Biochemist: The target is an acetyltransferase (GNAT) domain-containing protein from Prosthecobacter debontii, and the binder is a nanobody. Each chain is numbered sequentially.
Target: MEALECLLEYGFDTLGLHRVIAITSDQNHAAASLFRRLGFRQEAHHIEHRWYKSSWESEFVFALLKREWELRSQKEA
Starting binder: QVQLVESGGGLVQPGRSLRLSCAASGYPVRDLNIAWYRQAPGKQRELVASIFIIGFTIYADSVKGRFTISRDNGKNTVYLQMNSLKPEDTAVYYCNVFPGNYWGQGTQVTVSS
Everything discussed here, structures and outcomes alike, is computed by a structure prediction model, and no experiment has tested it. In short, what is the expected effect of Ile58Met/Phe98Gly on binding, with one substitution in CDR2 and the other in CDR3?

Structural biologist: Expected to diminish binding, by a large margin. In the starting design, binder Ile58 packs against target Leu4, Leu7 and Ala22, while Phe98 covers Ala3 and Leu7. With both changed, the model finds no placement it trusts. Glycine removes the whole aromatic side chain, which probably hurts, but the pair can't be separated. The starting design remains the running best.

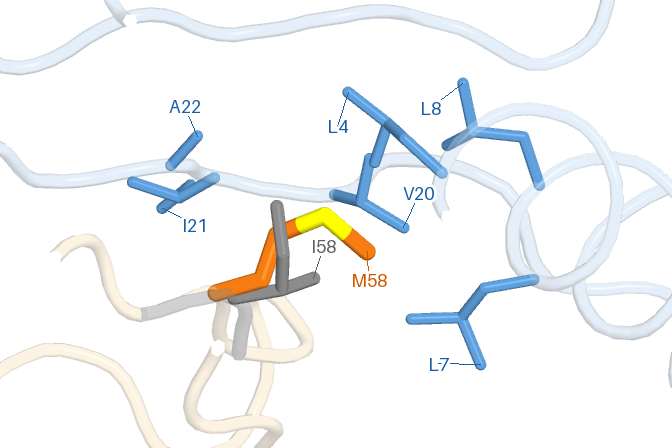
Close-up of Ile58Met near target Leu4, Leu7 and Ala22, with the old side chain in gray, the new one in orange and the target's residues in blue. These views use one predicted model apiece and draw its polar contacts as dashes; the text goes by what most predictions agree on, which may be fewer bonds.

Biochemist: Does Phe52Tyr/Phe56Leu, both in CDR2, give the target a stronger partner than the running best?

Structural biologist: No, a much weaker one is predicted. Phe52 sits on target Ala3, Leu4 and Leu7, and Phe56 on Leu4, Thr24, Ala31 and Phe35. Neither new side chain is placed with confidence. Tyrosine adds a polar hydroxyl and leucine gives up an aromatic ring, so either could be at fault. The running best is unchanged.

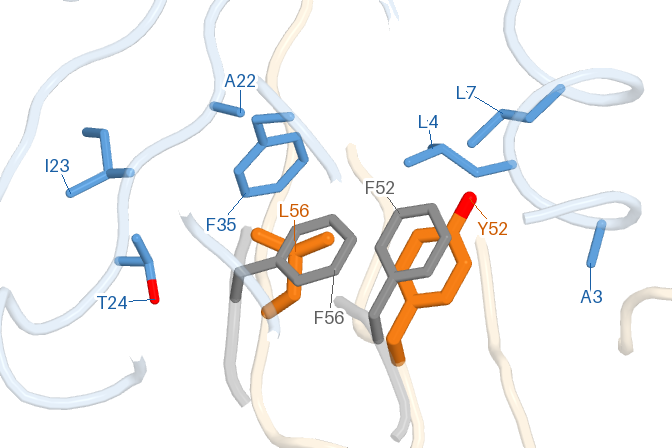
Close-up of Phe52Tyr and Phe56Leu with target Ala3, Leu4, Leu7, Thr24 and Phe35.

Biochemist: How would Phe56Ala/Thr57Pro, again in CDR2, change the interaction with the target?

Structural biologist: It would weaken it greatly, according to the model. Phe56 fills the same greasy patch as before, and Thr57 pairs backbone to backbone with target Ile23. The variant yields no reliable pose. Alanine is far smaller than phenylalanine, and proline is a poor fit for strand-like pairing; both probably matter, though their shares are unknown. Neither substitution is kept.

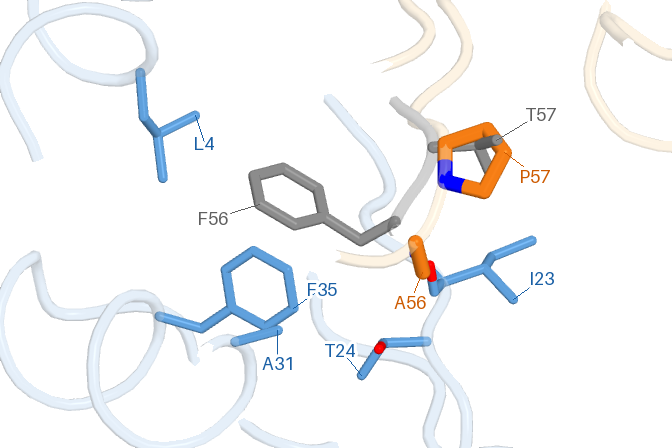
Close-up of Phe56Ala and Thr57Pro, the variant laid onto the earlier design's pose, with target Leu4, Ile23, Thr24, Ala31 and Phe35.

Biochemist: Is Phe98Trp, in CDR3, expected to be affinity-enhancing or affinity-reducing?

Structural biologist: Expected to be reducing, and strongly so. Phe98 rests on target Ala3 and Leu7; the position of Trp98 can't be called. Tryptophan is still aromatic and greasy, so its extra bulk is the likelier problem. Phe98 stays.

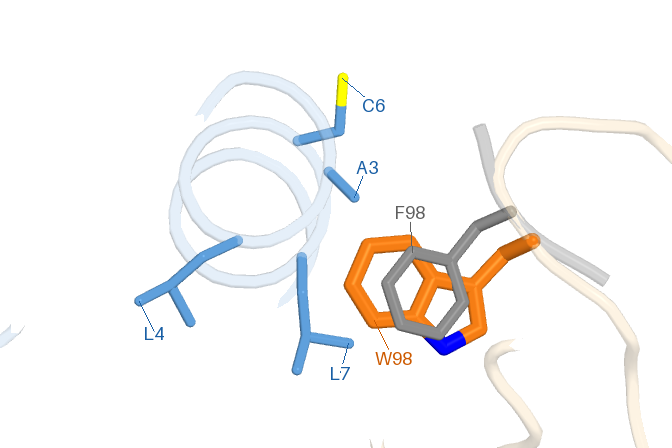
Close-up of Phe98Trp with target Ala3, Leu4, Cys6 and Leu7.

Biochemist: True or false: the Ile58Lys variant, changed in CDR2, would outperform the running best in binding the target.

Structural biologist: False, it is predicted to underperform badly. Ile58 lies against target Leu4, Leu7 and Ala22, all nonpolar. Lysine brings a positive charge to that greasy surface, which likely costs more than its length can repay, and the model offers no dependable pose. Ile58 is retained.

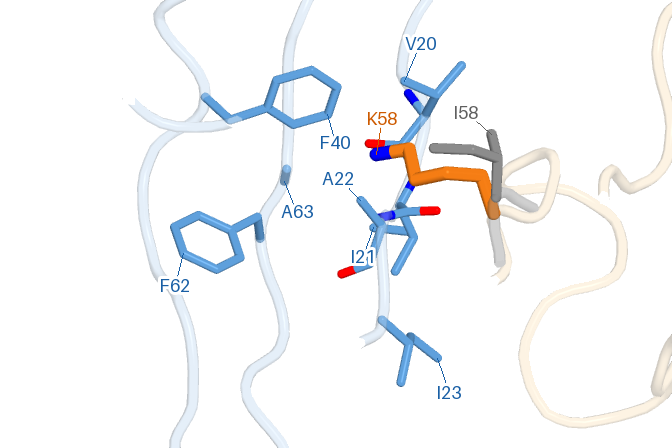
Close-up of Ile58Lys, the variant laid onto the earlier design's pose, with target Val20, Ile21, Ala22 and Ile23.

Biochemist: What does Ile58Lys/Tyr59Phe do to how well the binder recognises the target, now with the neighbouring CDR2 residue changed too?

Structural biologist: Recognition suffers, again by a large predicted margin. Tyr59 pairs through its backbone with target Ile21 and packs against Ile23, but the variant's pose is too uncertain to show what Phe59 does. Lys58 alone already brings a large predicted loss, so its charge is a sufficient suspect; Phe59 doesn't rescue it, and its own effect stays hidden. The running best holds.

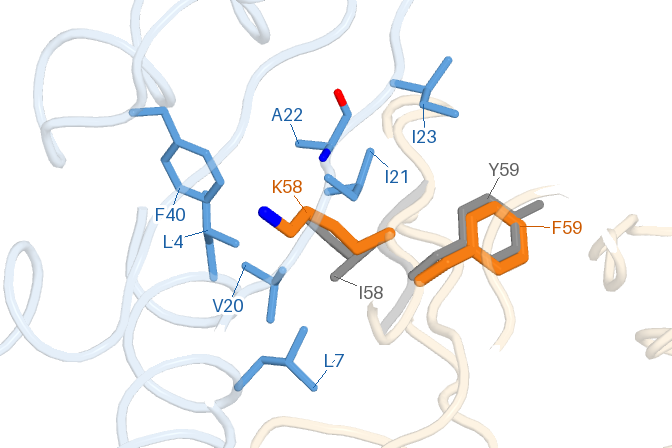
Close-up of Ile58Lys and Tyr59Phe, the variant laid onto the earlier design's pose, with target Leu4, Leu7, Ile21, Ala22 and Ile23.

Biochemist: What is the expected effect of Ser50Gly, at the start of CDR2, on binding?

Structural biologist: Expected to enhance binding. Ser50 touches target Leu7, and Gly50 has no lasting contact of its own. Elsewhere, binder Ile58 gains target Val20, while framework Leu47 loses Leu17. One plausible reading is that removing a small polar side chain beside a greasy leucine lets the neighbours settle better. Gly50 is carried forward into a new running best.

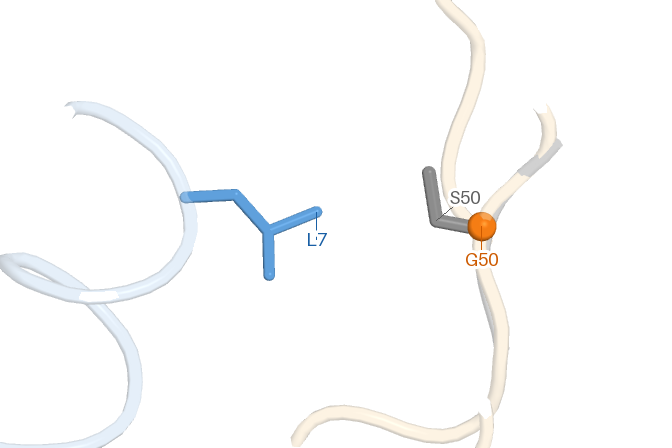
Close-up of Ser50Gly with target Leu7.

Biochemist: Does Asn33Trp, in CDR1, give the target a stronger partner than the running best?

Structural biologist: No, a far weaker one is predicted. Asn33 makes only slight contact with target Ala3, so little is lost by removing it. The trouble probably comes from what arrives: tryptophan is much larger and may crowd the interface, whose pose is no longer reliable. Asn33 remains.

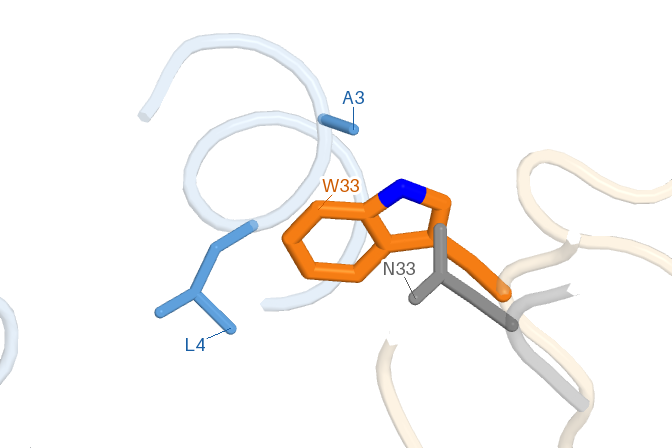
Close-up of Asn33Trp with target Ala3 and Leu4.

Biochemist: How would Ile54Val/Phe56Tyr, both in CDR2, change the interaction with the target?

Structural biologist: It would weaken it, with a large predicted drop. Ile54 has a backbone hydrogen bond to target Asn28 and packs on Ala31; Val54 loses both and only grazes Asn28. Tyr56 keeps all of Phe56's partners: Leu4, Thr24, Ala31, Leu34 and Phe35. Pro99 gains Cys6, but framework Arg45 loses its hydrogen bond to Tyr10. The shorter valine may reach less well, yet tyrosine's added hydroxyl can't be cleared of blame. Both substitutions are dropped.

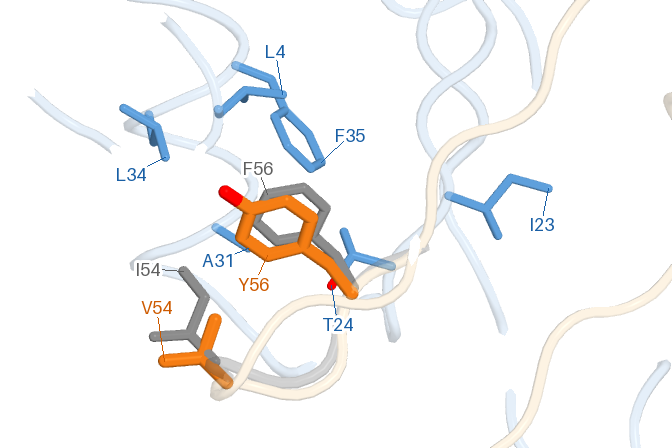
Close-up of Ile54Val and Phe56Tyr with target Thr24, Ala31, Leu34 and Phe35.

Biochemist: Is Phe56Leu, this time alone, expected to be affinity-enhancing or affinity-reducing?

Structural biologist: Expected to be reducing, by a wide margin. Phe56 spans target Leu4, Thr24, Ala31, Leu34 and Phe35, and the model can't settle Leu56 there. Leucine is greasy too, so what seems to be missed is the breadth of the aromatic ring. This change is enough for a large predicted loss without Tyr52 alongside it. Phe56 stays.

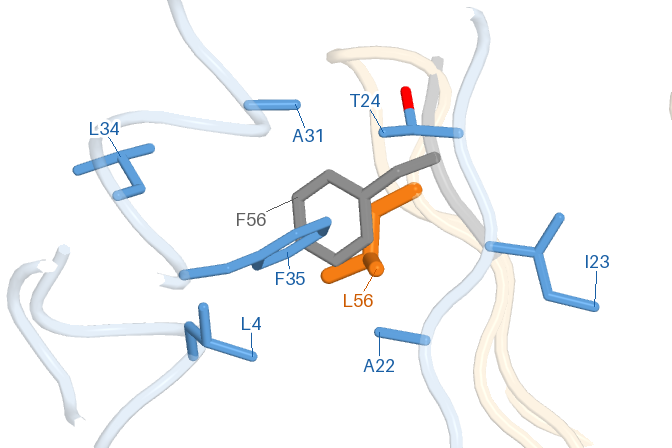
Close-up of Phe56Leu with target Leu4, Thr24, Ala31, Leu34 and Phe35.

Biochemist: True or false: the Phe52Ile variant, also changed in CDR2, would outperform the running best in binding the target.

Structural biologist: False, it is predicted to fall far behind. Phe52 covers target Ala3, Leu4 and Leu7, whereas Ile52 has no trustworthy placement. Isoleucine keeps the greasy character but not the flat ring, so size and aromaticity probably count here. Phe52 is kept.

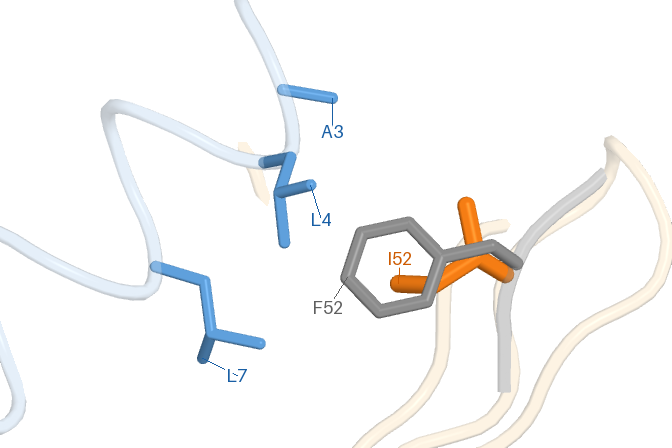
Close-up of Phe52Ile with target Ala3, Leu4 and Leu7.

Biochemist: And what does Phe56Ile do to how well the binder recognises the target?

Structural biologist: Recognition suffers, with another large predicted loss. The contacts at stake are those listed for Phe56Leu, and again no firm pose emerges. A branched aliphatic side chain seems no better a substitute for the ring than leucine. The running best still carries Phe56.

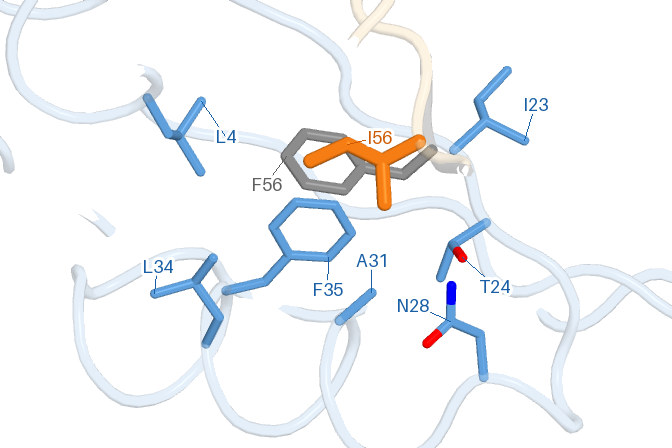
Close-up of Phe56Ile with target Leu4, Thr24, Ala31, Leu34 and Phe35.

Biochemist: What is the expected effect of Tyr59Ser, in CDR2, on binding?

Structural biologist: Expected to diminish binding, and heavily. The backbone pairing with target Ile21 survives, but the packing on Ile23 disappears. Leu47 picks up Leu17, which evidently doesn't compensate. Serine is small and polar, so the likely cost is the aromatic surface over Ile23. Tyr59 remains.

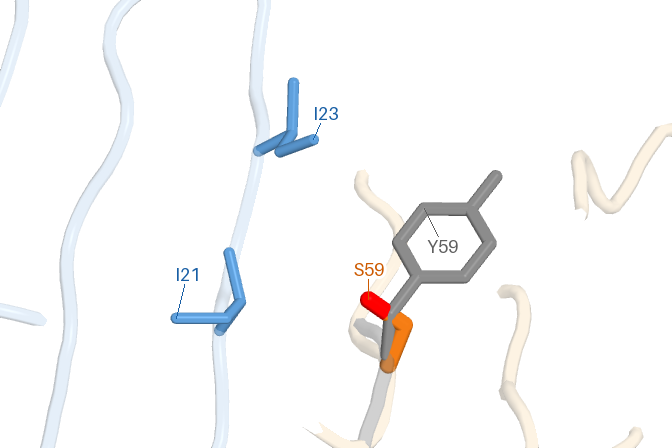
Close-up of Tyr59Ser with target Ile21 and Ile23.

Biochemist: Does Gly55Asn/Gly100Arg, one substitution in CDR2 and one in CDR3, give the target a stronger partner than the running best?

Structural biologist: Yes, a stronger partner is predicted. The contacts don't really explain why. Asn55 brushes target Thr24 and Asn28 just as Gly55 does, and position 100 has no steady target contact before or after. The one visible gain is Pro99 packing on Cys6. Neither substitution can be given the credit, and both are carried forward with Gly50.

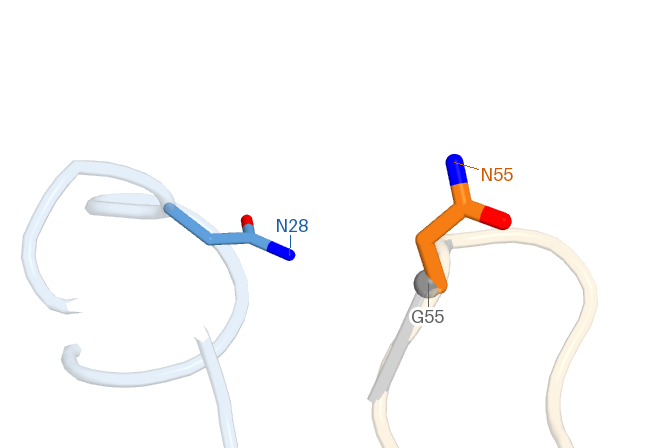
Close-up of Gly55Asn with target Asn28.

Biochemist: How would Phe98Trp, tried again in CDR3 on this improved background, change the interaction with the target?

Structural biologist: It would weaken it, once more by a large predicted margin. This time there is a pose to read: Trp98 keeps target Leu7 and adds Cys6 and Tyr10, but gives up Ala3, and Arg45 no longer packs on Leu15. More partners don't mean a better fit; the larger ring system probably sits less comfortably than phenylalanine. Phe98 stays.

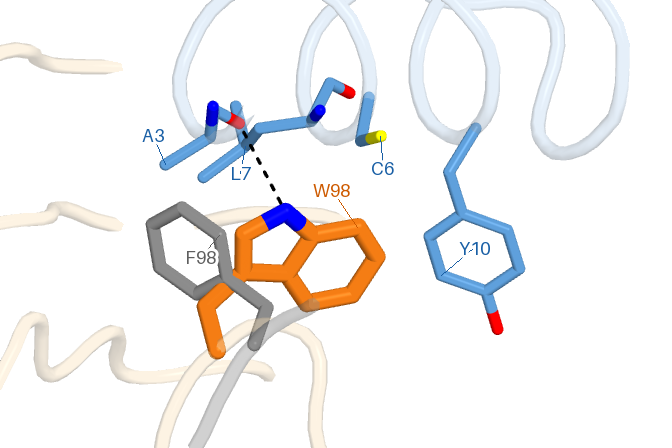
Close-up of Phe98Trp with target Ala3, Cys6, Leu7 and Tyr10.

Biochemist: Is Ile54Leu/Tyr59Trp, both in CDR2, expected to be affinity-enhancing or affinity-reducing?

Structural biologist: Expected to be enhancing. Leu54 keeps the backbone hydrogen bond to target Asn28 and the packing on Ala31, and adds Ala30. Trp59 keeps both the backbone pairing with Ile21 and the packing on Ile23. Leu47 gains Leu17, while Arg45 loses Leu15. The substitutions preserve greasy and aromatic character respectively, which probably helps, but their shares are unknown. Both are carried forward.

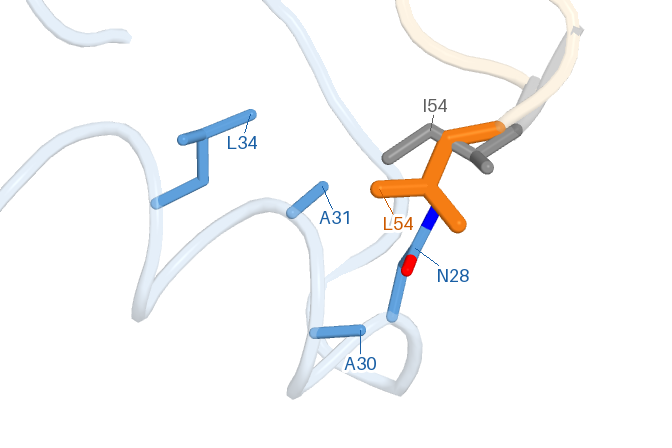
Close-up of Ile54Leu with target Asn28, Ala30, Ala31 and Leu34.

Biochemist: Which design is the overall best, then?

Structural biologist: This last one, with Ser50Gly, Ile54Leu, Gly55Asn, Tyr59Trp and Gly100Arg together. It is predicted to be a far stronger partner than the starting design, and its modelled interface is confident.
Final binder: QVQLVESGGGLVQPGRSLRLSCAASGYPVRDLNIAWYRQAPGKQRELVAGIFILNFTIWADSVKGRFTISRDNGKNTVYLQMNSLKPEDTAVYYCNVFPRNYWGQGTQVTVSS

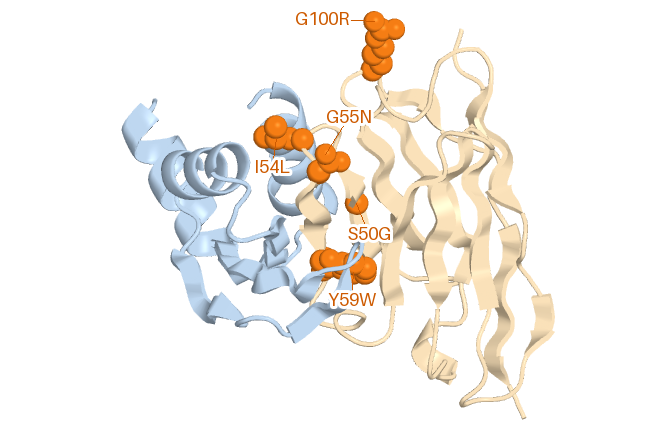
The whole final complex, with the target in pale blue, the binder in pale orange and the side chains that differ from the start as orange spheres.

Biochemist: What does this target want from a binder?

Structural biologist: The predictions favor a greasy, closely fitted CDR2 with one aromatic anchor from CDR3. Phenylalanine is favored at 52 and 56, where aliphatic replacements fare badly; tyrosine at either position was tried only in company, so it remains doubtful. Position 58 favors isoleucine over charged lysine, with methionine unresolved. Position 59 favors a large aromatic over serine, and 54 a leucine or isoleucine, with valine suspect but not isolated. At 98, phenylalanine is favored over the bulkier tryptophan.

Glycine is favored over serine at 50, and asparagine over tryptophan at 33. Asn55 and Arg100 come as a pair with no clear contact-based reason, so they teach less.

Around this core, the final model keeps backbone pairing from Thr57 and Trp59 to target Ile23 and Ile21, and a salt bridge from framework Asp61 to target Arg19. Framework Tyr37 and Trp103 pack on target Tyr10. Those framework positions were never varied, so their importance is inferred from contacts alone. What the predictions warn against is charge in the greasy patch, lost aromatic surface, and added bulk where the fit is already close.